# An antibody Fv against a Stenotrophomonas response regulator

The binder covers a patch of the target, a two-component system response regulator from Stenotrophomonas, where a helix bearing greasy and acidic side chains meets a loop and the start of another helix. All structures and binding outcomes here are predicted, not measured.

Target: MSTPIRVLLVEDQEDLRELLADVIQGAGAEVRTAETANAAMALLREGYRCDVLFSDIHMPGTLSGADLASYVQRTLPEATVILASGHPRFQLAPLPAGTLFLQKPFRLNQFMELIQPRA

Starting Fv: VH: DVKLVESGGGLVKPGGSLKLSCAASGFTFSKYAMSWVRQTPEKRLEWVAIISYDGSKKYYSDSVKGRFTISRDNAKNTLYLQMSSLKSEDTAMYYCTRMLMLGRLLLAMDYWGQGTSVTVSS VL: DIQMTQSPASLSASVGETVTITCRASGNIKLRLAWYQQKQGKSPQLLVYNTLFMSDGVPSRFSGSGSGTQYSLKINSLQPEDFGSYYCQHLYNYPWTFGGGTKLEIK

Predicted complex (target, then binder):
């Protein structure tokens, strides 16, 4: 028996956060949400463990999705880290090594391929 | 190759009845919710009805509720629309549609048949 | 019932131009919006669902956006095959209503 993939979803826009959470749950994964990178960091520091981090790069607050990515890669090396932006990759500052990038808008199959378990 | 083929349309007098069929192939029919959508002569699109994958739940637009019955036969890969008490405003091209789903979420109509024409005229 | 008001009703543009089609909902539809293309004499085809996700096979020049009650479909660098009618539909609650359509003509 396999356990569901646990996804930490970080998105500051409420309606989009709810939509993406519904999509993740509809795919059979467990989802925990956060409105900011700061709130997500607090969850991680309190011991929440995820298999996938999915986060916007830019959000209100003092931390970014890149800060989360660096923390998760260091503390949860088996986790998949996905950063999302409405801007194309070439317009962004370098992302932490080993992160996956998803430009908005994206296809559902692109999203699902990234969050599925690695072999 | 997902394919939906509607049939059973035609000319009928007001108050009459018709039964539309939709033959499905190229996917596991019994795993998908299915819907009917119609397009009026004025090119307006109107959702008509939806049926769950196992047929246990059915929903109708107010304009057809009580007059139309959606049904499915999963052994025959066929969707049906029984239309009764037909009115002139039911004149339209009727499309069979497959619901794009993720788990229990209904996201859109991702495949449409070519339609079958229904004309209600005296 | 939530009504969808789509604009413009018709639009003419040249190949290579960028166009935007807008739908307004009479109530918040929480991003539960799809866009369809219907070419002359054909059935509709899905372009975008849940505002942001492109259906398989849809060119990247199509994109959707919006929130709350205001939604848009953008077509960058129009191609001759983009001619046809476009419809939005909400799928937030029953009934799932459509916009009135936009006829896109290519010059």
């Amino acid at each position: 028996m396999s356990t569901p993939i646990r996804v930490l979803l970080v998105e500051d826009q409420e309606d989009l956060r709810e939509l993406l959470a519904d999509v993740i749950q509809g795919a059979g994964a467990e989802v925990r949400t956060a409105e900011t990178a700061n709130a997500a960091m607090a969850l991680l520091r309190e011991g929440y463990r995820c298999d996938v981090l999915f986060s916007d790069i830019h959000m209100p607050g003092t931390l970014s999705g890149a800060d989360l990515a660096s923390y998760v890669q260091r503390t949860l090396p088996e986790a998949t880290v996905i950063l999302a932006s409405g801007h194309p990759r070439f317009q962004l500052a370098p992302l932490p090594a080993g992160t996956l990038f998803l430009q908005k808008p994206f296809r559902l199959n692109q999203f699902m391929e990234l969050i599925q378990p690695r072999a | 190759d997902v394919k939906l083929v509607e049939s059973g349309g035609g000319l009928v007098k007001p108050g009459g009845s018709l039964k539309l069929s939709c033959a499905a192939s190229g996917f596991t029919f019994s795993k998908y919710a299915m819907s009917w959508v119609r397009q009026t002569p004025e090119k307006r699109l109107e959702w008509v009805a939806i049926i769950s994958y196992d047929g246990s739940k059915k929903y109708y637009s107010d304009s057809v509720k009580g007059r139309f019955t959606i049904s499915r036969d999963n052994a025959k890969n066929t969707l049906y629309l029984q239309m009764s008490s037909l009115k002139s405003e039911d004149t339209a091209m009727y499309y069979c549609t497959r619901m794009l789903m993720l788990g229990r979420l209904l996201l859109a109509m991702d495949y449409w048949g070519q339609g079958t024409s229904v004309t209600v005229s005296s | 019932d939530i009504q969808m008001t789509q604009s413009p009703a018709s639009l003419s543009a040249s190949v290579g131009e960028t166009v935007t089609i807008t739908c307004r909902a009479s109530g918040n539809i929480k991003l539960r919006l799809a866009w369809y293309q219907q070419k002359q004499g054909k059935s509709p085809q899905l372009l975008v669902y849940n505002t942001l996700f492109m259906s398989d096979g849809v060119p990247s020049r199509f994109s959707g956006s919006g929130s709350g009650t205001q939604y848009s479909l953008k077509i960058n660098s129009l191609q001759p095959e983009d001619f046809g009618s476009y419809y939005c539909q909400h799928l937030y609650n029953y009934p799932w209503t459509f916009g009135g359509g936009t006829k896109l003509e290519i010059k």

Numbering runs sequentially along each chain. H: and L: mark the binder's heavy and light chains, and target residues have no prefix. Each mutant is built on, and compared with, the baseline, the best design so far.

## CDR-L2 and its surroundings

What does L:L52V do to a leucine that rests against L16? The mutant scores below the baseline and is dropped. No reliable binding pose emerges, perhaps because valine is too short to reach the helix.

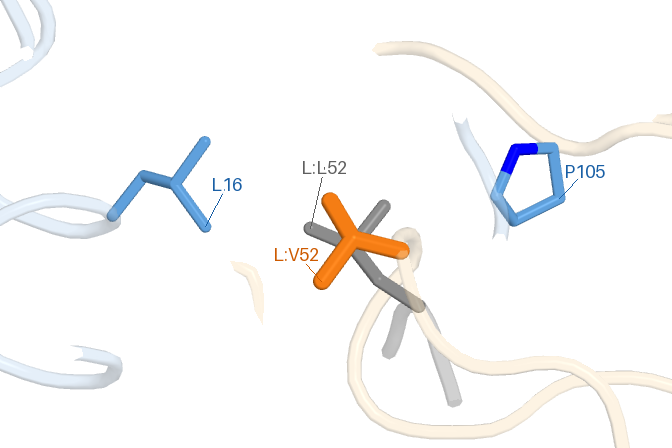
L:L52V near L16 and P105, with the old side chain gray, the new one orange and target residues blue. Here and below, any dashes link polar atoms that lie close in one sampled model; the discussion ignores those that don't recur across predictions.

What happens with H:S52N/L:M54I, where the serine has no stable contact and the methionine lies against R107? This mutant is expected to be a stronger binder and becomes the baseline. L:I54 keeps the R107 contact and adds a backbone hydrogen bond with F106, while H:N52 makes no lasting contact. Branched isoleucine may steady the loop, though neither substitution is tested alone.

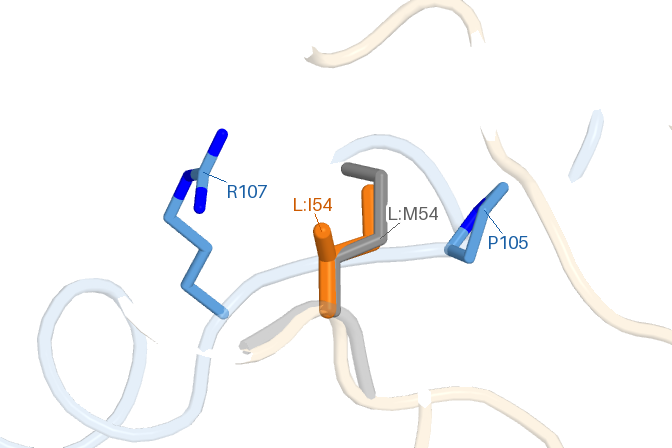
L:M54I with P105 and R107.

How does L:N50S/L:L52I fare, given that the asparagine touches L19 and the leucine now only grazes L16, P105 and F106? It scores above the baseline, and both substitutions are kept. Both new residues meet L19, although L:F53 loses touch with V23. A smaller neighbor may let isoleucine settle against this hydrophobic spot.

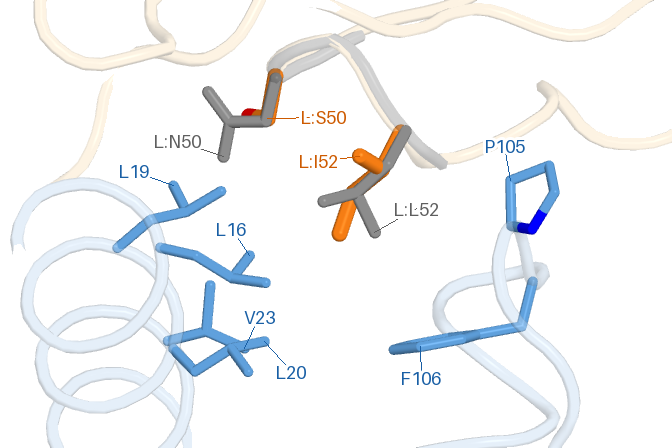
L:N50S/L:L52I among L16, L19, L20, V23, P105 and F106.

What about two tyrosines, H:L105Y/L:F53Y? The leucine sits on D22 and V23, and the phenylalanine against F106, R107 and L108. The mutant is expected to be a much weaker binder and is discarded. It has no dependable pose, so a buried hydroxyl at L:53 and crowding at H:105 are only possible explanations.

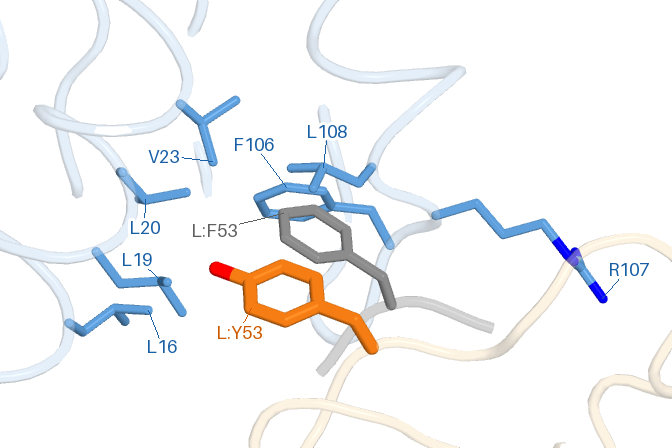
L:F53Y among L16, L19, L20, V23, F106, R107 and L108.

What follows from L:S50G/L:F53A, which trims the serine on L19 and that same ring? The result falls far below the baseline and is set aside. The Fv cannot be placed with confidence. Alanine probably leaves a hydrophobic gap, and glycine may loosen the loop.

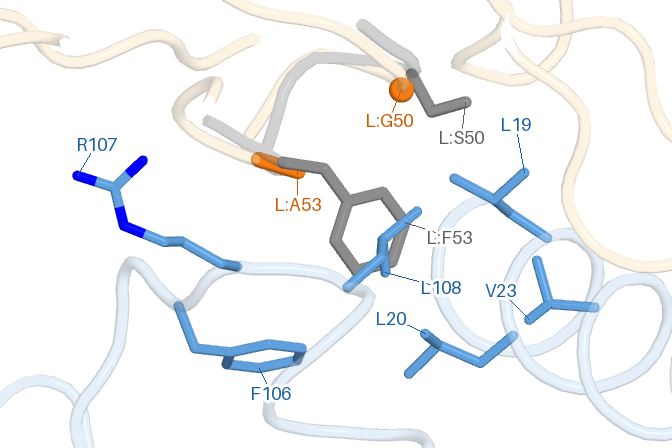
L:S50G/L:F53A with L19, L20, V23, F106, R107 and L108.

And L:F53Y/L:S55E, which alters the ring along with a serine whose backbone hydrogen-bonds to R107? Predicted binding is much weaker, so the baseline stays. Again there is no trustworthy pose. Both tyrosine mutants at L:53 fare badly, suggesting that the hydroxyl is unwelcome, but each carries another substitution.

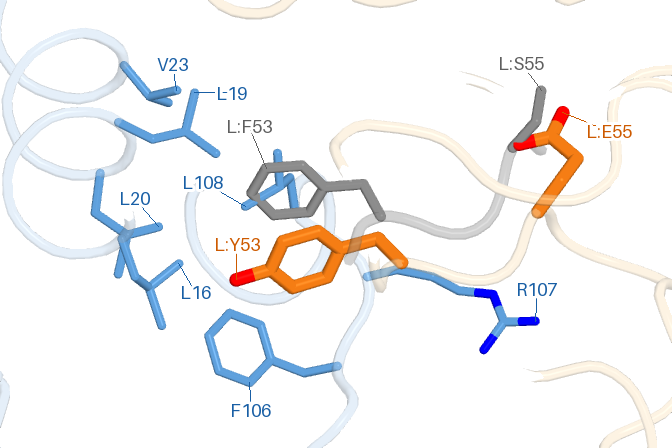
L:F53Y/L:S55E with L16, L19, L20, V23, F106, R107 and L108.

What if L:S50N/L:I54M restores the starting residues at the positions touching L19 and R107? This mutant scores far below the baseline and is not kept. Both contacts survive, but L:S55 loses its backbone hydrogen bond to R107. Serine, isoleucine or both may help align the loop with the target.

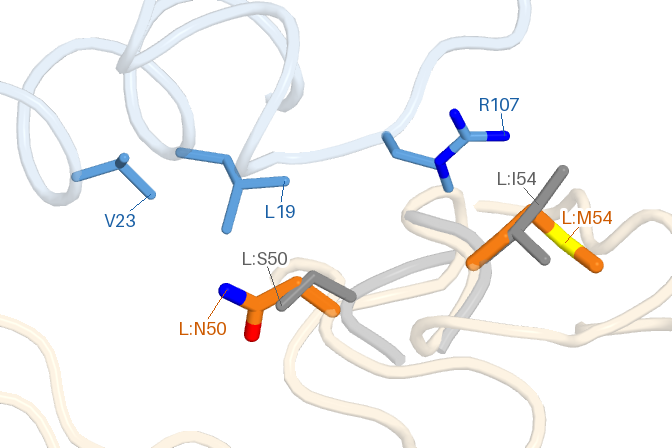
L:S50N/L:I54M with L19, V23 and R107.

Where does L:N28K/L:I54Y lead, replacing an asparagine that brushes D15 and the isoleucine on R107? It scores about level with the baseline, which is retained. The lysine finds no steady partner, while the tyrosine lies against P105 and R107. H:L102 also reaches L108, and L:I52 forms a backbone hydrogen bond with F106. L:54 seems to have room for a ring, but extra contacts need not bring a gain.

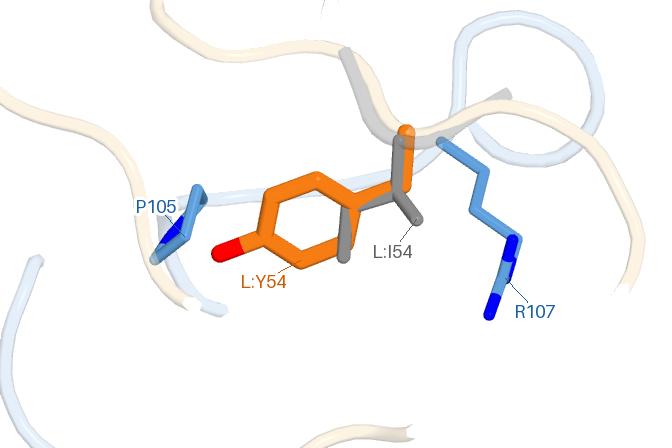
L:I54Y with P105 and R107.

## CDR-H3 and nearby light-chain residues

What comes of H:G103R/H:L105I, when the glycine skims G26 and the leucine covers D22 and V23? The mutant is expected to be a weaker binder and is left behind. Arginine meets Q25 and G26, but isoleucine only grazes D22. L:I52 gains L16 and L:F53 gains L19, while H:L102 leaves G26, L:Y49 leaves L108, and the L:K30 salt bridge to E18 breaks. Such scattered changes suggest that the whole Fv shifts.

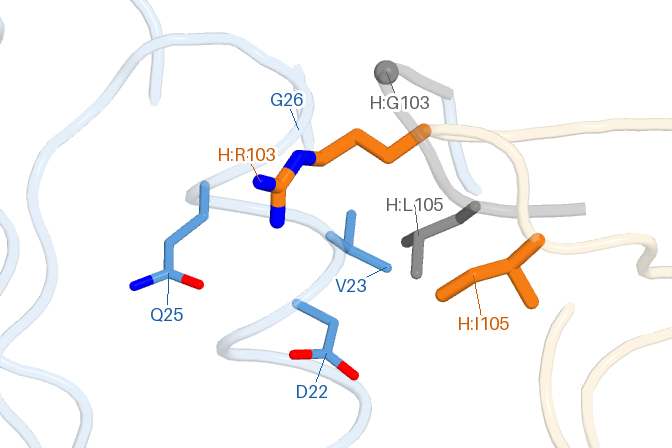
H:G103R/H:L105I with D22, V23, Q25 and G26.

What does H:L107F do at a position with no consistent target contact? It scores above the baseline and is carried forward. The phenylalanine reaches V23 and L108, probably covering hydrophobic surface that leucine cannot. As the only substitution, it can take the credit.

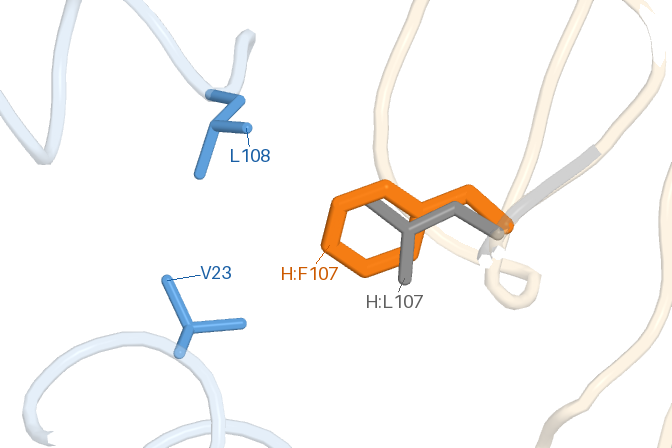
H:L107F with V23 and L108.

How about H:L106I/L:Y49F, pairing a leucine that lacks a steady contact with a framework tyrosine on L108? Predicted binding is essentially unchanged, and neither is adopted. H:I106 stays out of the interface and L:F49 still meets L108, so the ring appears to matter more than its hydroxyl.

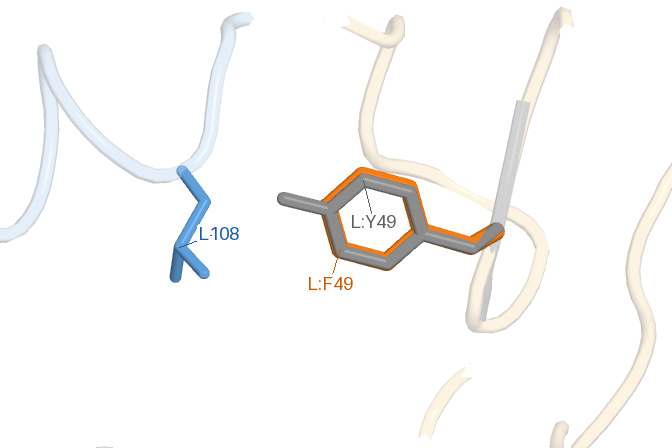
L:Y49F with L108.

What results from H:F107L/L:R32Y, replacing the ring on V23 and L108 and the arginine salt-bridged to D22? The mutant ranks below the baseline and is dropped. H:L107 loses hold of the target, and the tyrosine touches L19 and hydrogen-bonds to D22. L:K30 slips off D15, and L:I52 off L19. Losing the heavy-chain ring probably contributes, which leaves the cost of the salt bridge unclear.

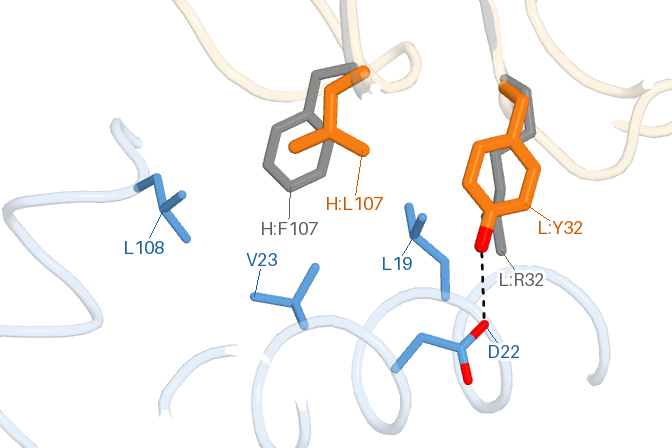
H:F107L/L:R32Y with L19, D22, V23 and L108.

What of H:L102A/L:F53I? The leucine covers V23, G26 and A27, and the phenylalanine now touches V23, F106, R107 and L108. A much weaker binder is expected, and the baseline stands. No convincing pose is found, plausibly because both substitutions remove hydrophobic bulk around V23.

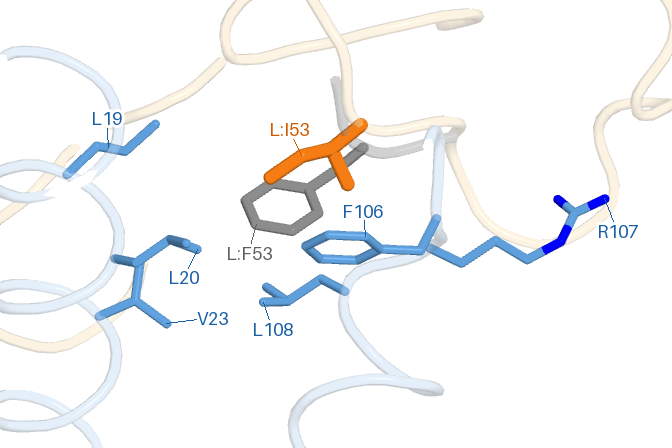
L:F53I with L19, L20, V23, F106, R107 and L108.

Does H:M101L/H:L106I matter, when neither old residue holds a contact with the target? It scores about the same as the baseline and is not taken up. Neither new residue engages the target, consistent with conservative swaps outside the interface.

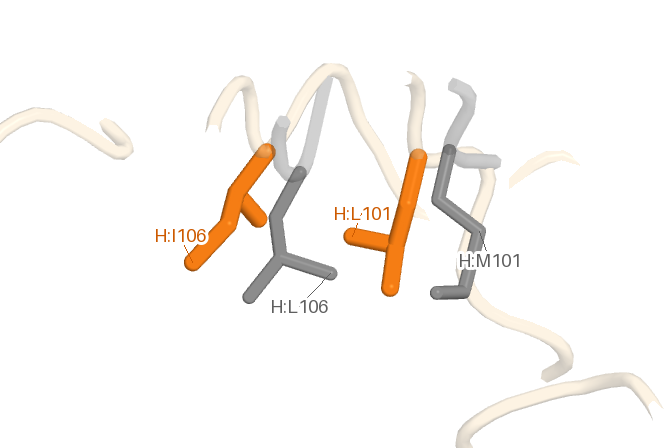
H:M101L/H:L106I, with no target residue close enough to draw.

## The interface as a whole

The best design carries H:S52N/H:L107F/L:N50S/L:L52I/L:M54I. It scores far above the start, and its predicted interface is moderately confident.

Final Fv: VH: DVKLVESGGGLVKPGGSLKLSCAASGFTFSKYAMSWVRQTPEKRLEWVAIINYDGSKKYYSDSVKGRFTISRDNAKNTLYLQMSSLKSEDTAMYYCTRMLMLGRLLFAMDYWGQGTSVTVSS VL: DIQMTQSPASLSASVGETVTITCRASGNIKLRLAWYQQKQGKSPQLLVYSTIFISDGVPSRFSGSGSGTQYSLKINSLQPEDFGSYYCQHLYNYPWTFGGGTKLEIK

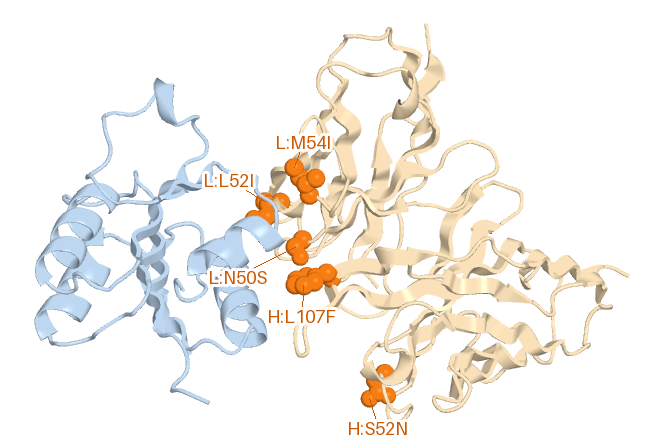
The final complex, with the target pale blue, the binder pale orange and side chains that differ from the start as orange spheres.

The predictions favor hydrophobic cover for V23 and L108, with phenylalanines at H:107 and L:53, leucines at H:102 and H:105, and an aromatic ring at L:49. Around L19, they favor small L:S50 together with L:I52, beside L:L31. Isoleucine or tyrosine at L:54 suits R107, which also hydrogen-bonds to the backbones of L:S55 and L:V58. The acidic E18 and D22 pair with L:K30 and L:R32, although the value of these salt bridges is never isolated.

The predictions argue against valine at L:52, against reverting L:50 and L:54 together, and against combining H:R103 with H:I105. They also favor leaving L:F53 alone: every mutant that replaces it scores far lower, though always with a second substitution.